# Interface substitutions in a nanobody designed against a Clostridium helix-turn-helix protein

The target is a helix-turn-helix protein from Clostridium, or possibly one domain of it: MLQSQIRKLRMEAGLQPEEAMEKLKISYSFLNKIELGDRRPGRDLIKRMSKVYGCSVDIIYNAIDEGVCQKC

The starting binder is a nanobody (VHH) of 118 residues: EVQLVESGGGLVQPGGSLRLSCTASGMISGIHRMGWYRQAPGNQRELAATINSNDFERYADSVKGRFTISRDKNTVYLQMNSLKPEDTAVYYCHLSILRSILNFESYWGQGTQVTVSS

Here is the predicted structure of the unmutated complex.
Amino acid sequence: MLQSQIRKLRMEAGLQPEEAMEKLKISYSFLNKIELGDRRPGRDLIKRMSKVYGCSVDIIYNAIDEGVCQKC
Amino acid sequence: EVQLVESGGGLVQPGGSLRLSCTASGMISGIHRMGWYRQAPGNQRELAATINSNDFERYADSVKGRFTISRDKNTVYLQMNSLKPEDTAVYYCHLSILRSILNFESYWGQGTQVTVSS
């Protein structure tokens, strides 16, 4: 099973993808690519994720670095 | 262990106000998000309002402008104004705790009945 750690942070924040894309000011496609590990968010987006998801930037960076793990 | 103590529900006429409170205690280091979800008879539990550790607030569309969430340390408050019969539901306090990196725990209160009778 693929486990996207950044997707987990969105889900724990209680956000559906449609709401997250609006709050983060990104496209649905870009959000999906980030959650699948195909793209890395830049510094400004990481700051917005931190605010919207309620996690420190360190938690966001760790989730990005963990990426998508089949056994996580 | 974690305890959630809810108060503030009751019976009110349309147009009235109620204030819910929920205090978390116990092993509550790492509070990530708190708030209320509500469940009317025959419906699924839905978000009413939440506030996260960065004071980011979320509201259901049906309550925007009427409900206000706030937090003081480990207590969260929901001020419910201009209440409508459609707001009648059991309101459940919800607590999300981040225990360690990516290790989230979720806790729910017992629920408090809010009844808005026309």
């Amino acid at each position: 099973m693929l486990q996207s750690q950044i997707r987990k942070l969105r889900m724990e924040a209680g956000l559906q993808p449609e709401e997250a894309m609006e709050k983060l000011k990104i496209s649905y496609s870009f959000l999906n690519k980030i959650e699948l590990g195909d793209r890395r968010p830049g510094r400004d987006l990481i700051k917005r994720m931190s605010k919207v998801y309620g996690c420190s930037v360190d938690i966001i960076y760790n989730a990005i670095d963990e990426g998508v793990c089949q056994k996580c | 262990e974690v305890q959630l103590v809810e108060s503030g529900g009751g019976l009110v006429q349309p147009g009235g106000s109620l204030r819910l409170s929920c205090t978390a205690s116990g092993m509550i280091s790492g509070i990530h998000r708190m708030g209320w979800y509500r469940q009317a008879p025959g419906n699924q539990r839905e978000l009413a309002a939440t506030i996260n550790s960065n004071d980011f607030e979320r509201y259901a569309d049906s309550v925007k402008g009427r409900f206000t969430i706030s937090r003081d340390k480990n207590t969260v408050y929901l001020q419910m104004n201009s209440l409508k019969p459609e707001d009648t539901a059991v309101y459940y306090c919800h607590l999300s705790i981040l225990r360690s990196i990516l290790n989230f725990e979720s806790y729910w209160g017992q629920g408090t009945q809010v009844t808005v009778s026309s």

The site includes a target helix bearing Gln5, Lys8, Leu9, Glu12 and Ala13, the following loop, and Lys23. Beside these lie a helix end, Ser50 to Tyr53, and the loop from Gly54 to Ser56 that leads toward Ile59. The nanobody meets this surface with its binding loops, CDR1, CDR2 and CDR3. Numbering is sequential along each chain and follows no antibody convention.

All structures and effects on binding described here are computed, not measured.

## 1. Position 104 in CDR3

Changing phenylalanine 104 to histidine is predicted to impair binding relative to the starting design. The phenyl ring rests against target Leu9 and Glu12, whereas the mutant has no reliable modelled placement. A smaller, more polar ring probably covers the leucine less well.

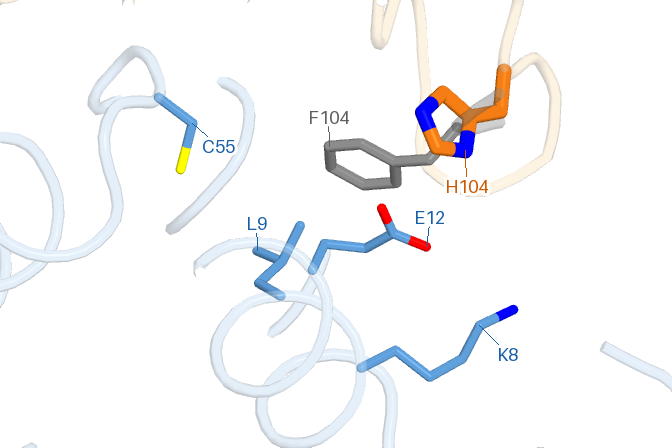
Phenylalanine 104 to histidine near target Leu9 and Glu12, with the old side chain in gray, the new in orange and target residues in blue. Only one of the repeated predictions is pictured each time, with dashes for its possible hydrogen bonds; the description keeps to bonds found in a majority of the models.

## 2. Position 33 in CDR1

Arginine 33 to histidine comes out behind in the prediction. Arginine lies against target Ala13 and hydrogen-bonds to the backbone of Glu12 and Ala13, where a helix ends. The mutant's position is uncertain, but histidine may be too short to reach those atoms.

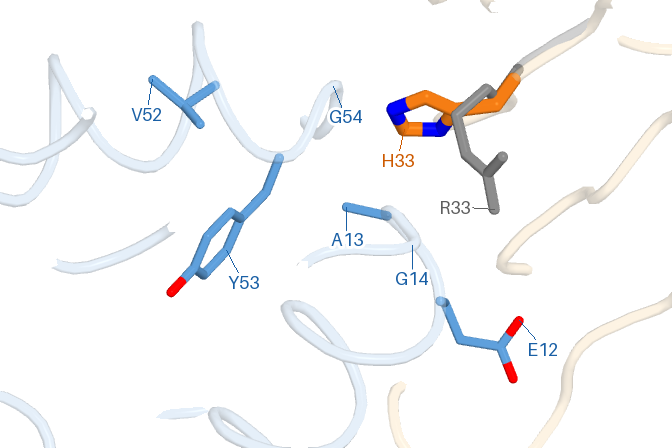
Arginine 33 to histidine, overlaid on the earlier pose, with target Glu12, Ala13 and Gly14.

## 3. Positions 98 and 101 in CDR3

Together, leucine 98 to phenylalanine and isoleucine 101 to glutamate give a predicted loss. Leu98 originally contacts target Ile59, and Ile101 contacts target Asn62. No dependable complex emerges for the mutant, and the added bulk, the new charge or both could be responsible.

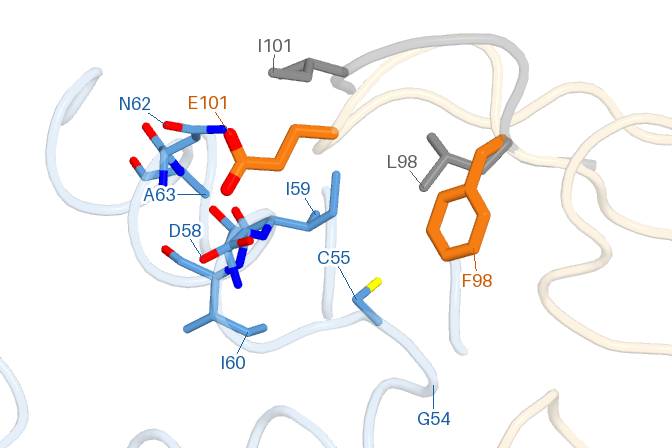
Leucine 98 to phenylalanine and isoleucine 101 to glutamate, overlaid on the earlier pose, with target Asp58, Ile59 and Asn62.

## 4. Positions 32 in CDR1 and 98 in CDR3

Pairing histidine 32 to arginine with leucine 98 to alanine is predicted to weaken binding. His32 sits against target Glu12 and Gly54 and hydrogen-bonds to the backbone of Tyr53. Arginine may fit there poorly, or alanine may fall short of target Ile59; the mutant's uncertain structure leaves both possibilities open.

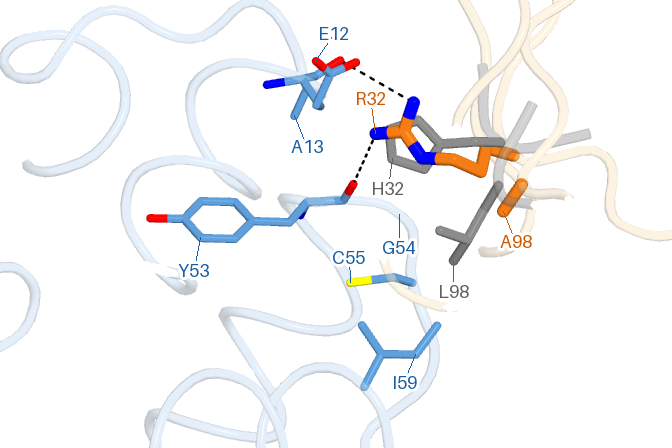
Histidine 32 to arginine and leucine 98 to alanine, with target Glu12, Tyr53, Gly54 and Ile59.

## 5. Position 102 in CDR3

Leucine 102 to phenylalanine brings a predicted loss. The leucine nestles against target Gln5 and Leu9 while its backbone hydrogen-bonds to target Lys8. The mutant cannot be placed with confidence, perhaps because a rigid ring fits this helix face less well than a branched chain.

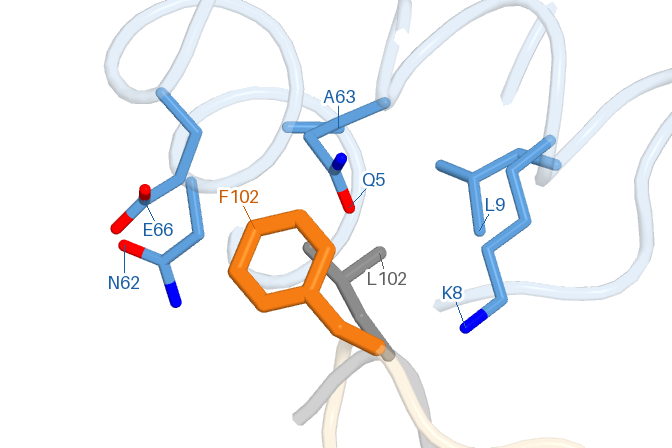
Leucine 102 to phenylalanine, overlaid on the earlier pose, with target Gln5, Lys8 and Leu9.

## 6. Position 32 in CDR1

Histidine 32 to phenylalanine is predicted to impair binding, so the starting sequence remains the best design so far. Phenylalanine keeps a flat ring but lacks the nitrogens that can hydrogen-bond to the backbone of target Tyr53. This plausibly accounts for the result, although the mutant's contacts are unresolved.

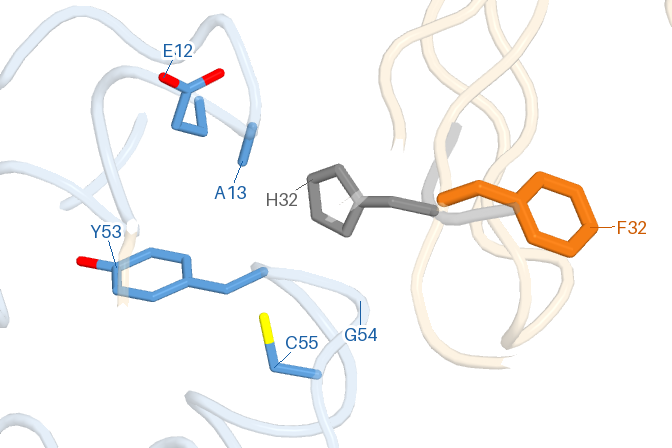
Histidine 32 to phenylalanine, overlaid on the earlier pose, with target Glu12, Tyr53 and Gly54.

## 7. Positions 53 in CDR2 and 101 in CDR3

The mutant combining serine 53 to glutamine and isoleucine 101 to valine comes out ahead in the prediction, and both substitutions are carried forward. Glutamine preserves serine's hydrogen bond to the backbone of target Gly54 and also lays its longer side chain against that residue. Valine gives up the contact with target Asn62 and finds no steady partner.

Elsewhere, binder Leu102 gains packing against target Lys8, while binder Leu98 largely loses its contact with target Ile59. The closer fit at Gly54 may help, but neither substitution can be credited alone.

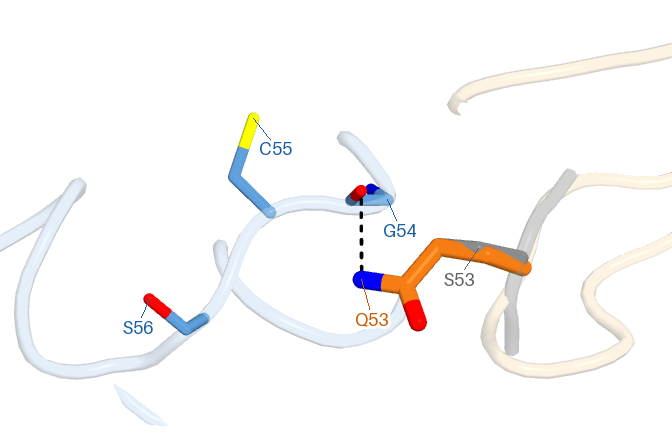
Serine 53 to glutamine, with target Gly54, Cys55 and Ser56.

## 8. Position 58 in CDR2

Arginine 58 to asparagine is predicted to improve binding and joins the best design so far. Arginine hydrogen-bonds to the target backbone at Ala13 and Gly14, leans on Leu15 and forms a salt bridge with Glu19. Asparagine only grazes target Gly14, Leu15 and Lys23, so the contacts do not explain the gain. Removing a bulky positive group near Lys23 is one possible benefit.

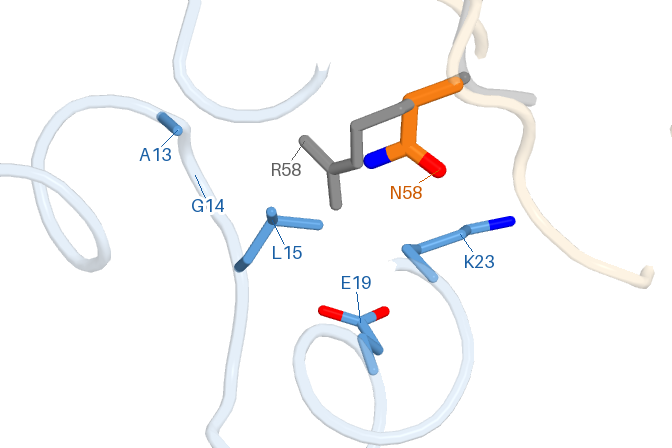
Arginine 58 to asparagine, with target Gly14, Leu15, Glu19 and Lys23.

## 9. Position 54 in CDR2

Asparagine 54 to methionine yields a predicted gain and is retained. The hydrogen bond to the backbone of target Ser50 disappears, but the residue still lies against target Lys51 and bonds to it through its own backbone. Methionine also reaches target Gly54. Glycine leaves the main chain exposed, and covering it with a flexible nonpolar group may outweigh the lost bond.

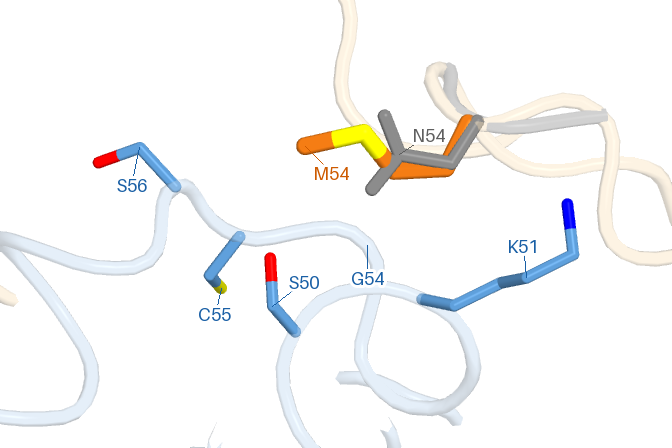
Asparagine 54 to methionine, with target Ser50, Lys51 and Gly54.

## 10. Positions 56 in CDR2 and 104 in CDR3

With phenylalanine 56 to tyrosine and phenylalanine 104 to arginine, the mutant comes out far behind the best design so far in the prediction. Phe56 lies against target Lys23, Lys51 and Val52, and Phe104 against target Leu9 and Glu12. Both substitutions add polarity where nonpolar packing seems useful. The mutant has no trustworthy pose, and their effects cannot be separated.

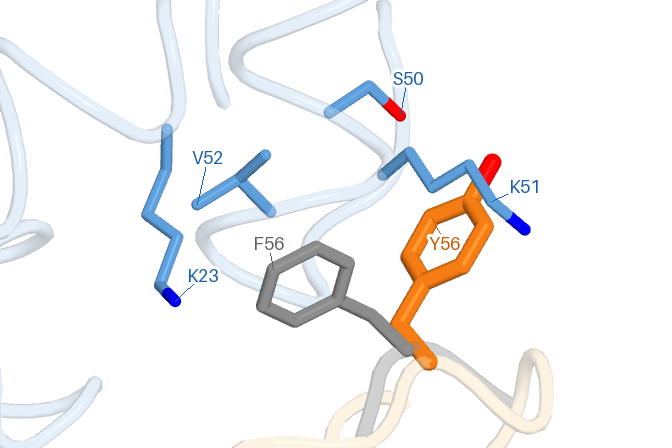
Phenylalanine 56 to tyrosine, overlaid on the earlier pose, with target Lys23, Lys51 and Val52.

## 11. Positions 56 in CDR2 and 96 in CDR3

Phenylalanine 56 to proline, made alongside serine 96 to lysine, is predicted to weaken binding greatly. Proline removes the aromatic ring and constrains the backbone, while lysine replaces a small residue that only brushes target Glu12. Either could disturb the fit, and the model settles on no reliable arrangement.

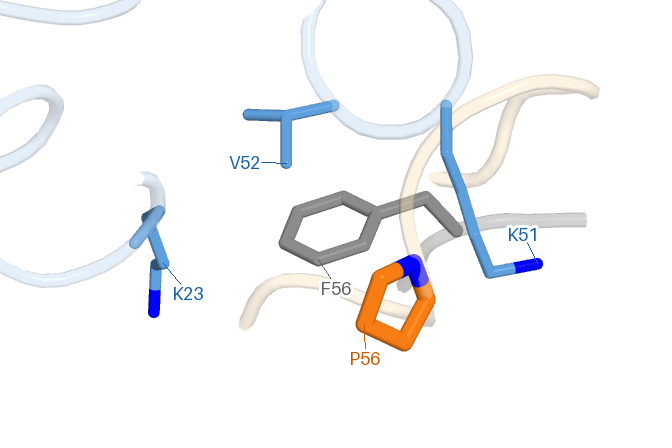
Phenylalanine 56 to proline, overlaid on the earlier pose, with target Lys23, Lys51 and Val52.

## 12. Position 56 in CDR2

Phenylalanine 56 to glutamate produces a large predicted loss. A negative charge might seem suited to target Lys23 and Lys51, yet no convincing complex results. The lysines' hydrocarbon stems, together with target Val52, probably form a surface better matched to a nonpolar ring.

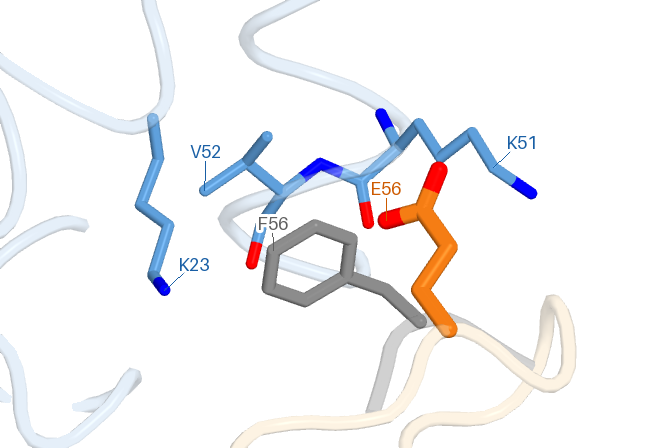
Phenylalanine 56 to glutamate, overlaid on the earlier pose, with target Lys23, Lys51 and Val52.

## 13. Position 58 in CDR2

Changing asparagine 58 to tryptophan is predicted to impair binding severely. Tryptophan presses against target Glu19, replacing asparagine's faint contacts with target Gly14, Leu15 and Lys23. As with arginine, more contact accompanies a poorer result, which suggests that bulk here is costly to the wider interface.

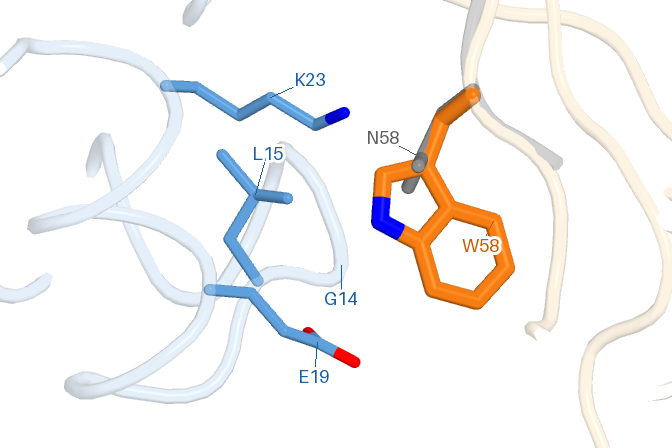
Asparagine 58 to tryptophan, with target Gly14, Leu15, Glu19 and Lys23.

## 14. Positions 96 and 104 in CDR3

Serine 96 to aspartate and phenylalanine 104 to isoleucine jointly give a large predicted loss. Aspartate may repel the nearby target Glu12, and isoleucine lacks the broad ring that covers target Leu9. The mutant's placement is doubtful, and neither explanation is isolated.

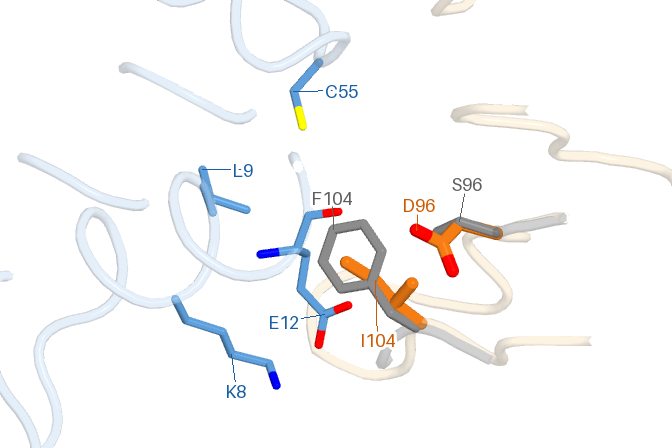
Serine 96 to aspartate and phenylalanine 104 to isoleucine, overlaid on the earlier pose, with target Leu9 and Glu12.

## 15. Position 102 in CDR3

Leucine 102 to alanine comes out far behind in the prediction. Packing against target Gln5, Lys8 and Leu9 vanishes, and alanine offers only a hydrogen bond from its backbone to Lys8. Taken with the phenylalanine mutant, this suggests that the helix face needs a side chain of about leucine's size and shape.

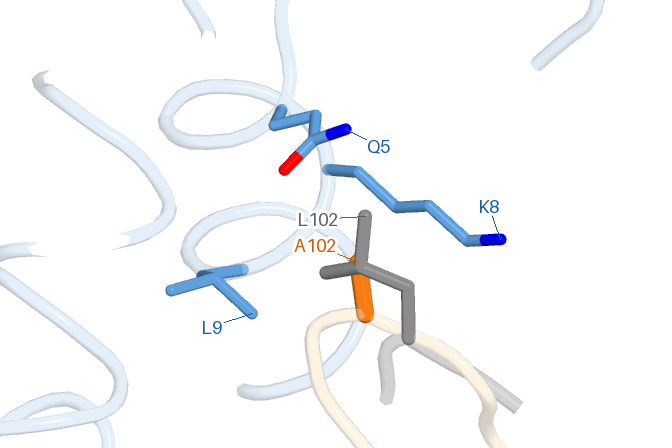
Leucine 102 to alanine, with target Gln5, Lys8 and Leu9.

## 16. Positions 32 and 33 in CDR1

Combining histidine 32 to threonine with arginine 33 to tyrosine is predicted to weaken binding sharply. The original pair hydrogen-bonds to the target backbone at Tyr53, Glu12 and Ala13, bridging neighboring helix ends. The replacements probably cannot reproduce this geometry, although the mutant's structure is uncertain and their separate effects are unknown.

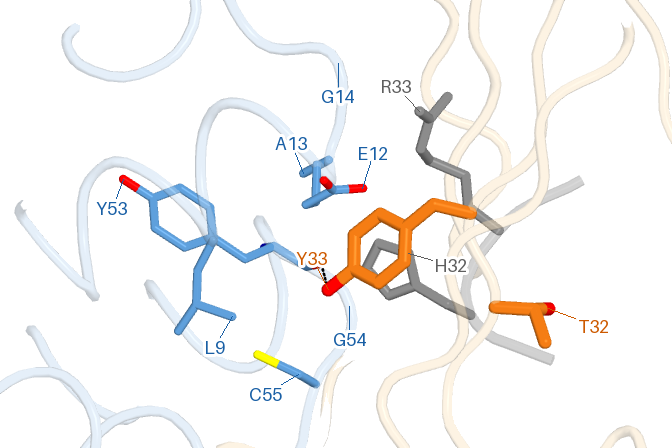
Histidine 32 to threonine and arginine 33 to tyrosine, with target Glu12, Ala13 and Tyr53.

## 17. Position 58 in CDR2

For asparagine 58 to tyrosine, the predicted loss is large. Asparagine sits lightly beside target Gly14, Leu15 and Lys23, whereas the tyrosine mutant finds no well-defined position. The result agrees with the inference from arginine and tryptophan that a compact residue fits best.

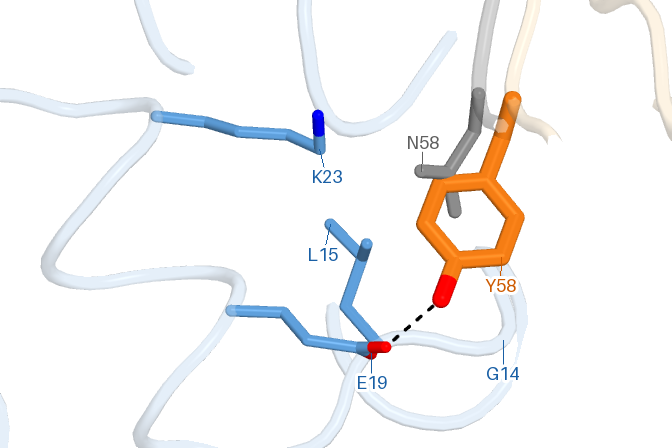
Asparagine 58 to tyrosine, with target Gly14, Leu15, Glu19 and Lys23.

## 18. Position 98 in CDR3

Leucine 98 to threonine is predicted to impair binding greatly. Leucine only skims target Ile59, and threonine makes no lasting target contact. Binder Met54 gains contact with target Cys55, while binder Leu102 trades its packing against target Lys8 for a backbone hydrogen bond. These small shifts do not readily explain so large a loss; Leu98 may help hold CDR3 in shape.

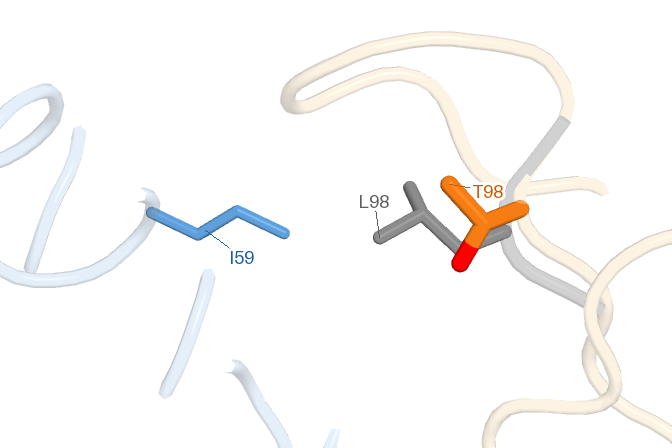
Leucine 98 to threonine, with target Ile59.

## The resulting design and what the predictions favor

The best design overall is mutant 9: EVQLVESGGGLVQPGGSLRLSCTASGMISGIHRMGWYRQAPGNQRELAATINQMDFENYADSVKGRFTISRDKNTVYLQMNSLKPEDTAVYYCHLSILRSVLNFESYWGQGTQVTVSS

It carries serine 53 to glutamine, asparagine 54 to methionine, arginine 58 to asparagine and isoleucine 101 to valine. It comes out far ahead of the starting design in the prediction, and its interface is modelled with confidence, although binder framework Lys64 lies near the like charge of target Lys23.

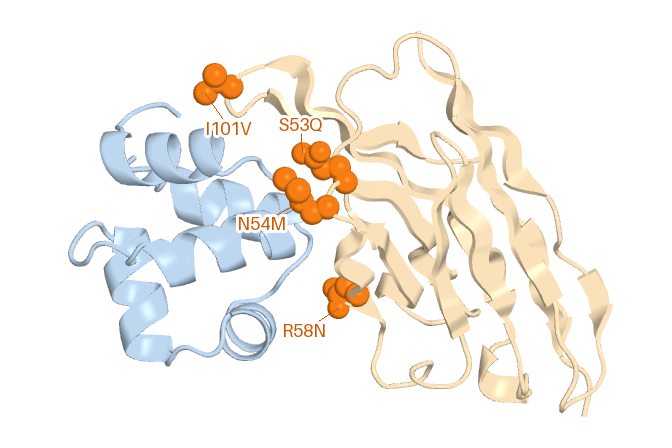
The final complex, with the target in pale blue, the binder in pale orange and side chains that differ from the start as orange spheres.

The predictions favor a binder that hydrogen-bonds to the backbone around the target's helix ends. Binder Arg33 serves target Glu12 and Ala13, while binder His32, Asn52 and Gln53 serve the target stretch from Lys51 to Gly54. Single substitutions support keeping His32 and Arg33; Asn52 is untested, and Gln53 is assessed only together with Val101.

Around these bonds, the predictions favor well-fitted nonpolar side chains: phenylalanine at 56 against target Lys23, Lys51 and Val52, methionine at 54 over target Lys51 and Gly54, and leucine at 102 and phenylalanine at 104 around target Leu9. They also favor a compact asparagine at 58 and leucine at 98, despite their sparse contacts. They argue against bulky residues at 58, a negative charge at 56, a polar ring at 104, a small polar residue at 98, and either shortening Leu102 or making it aromatic.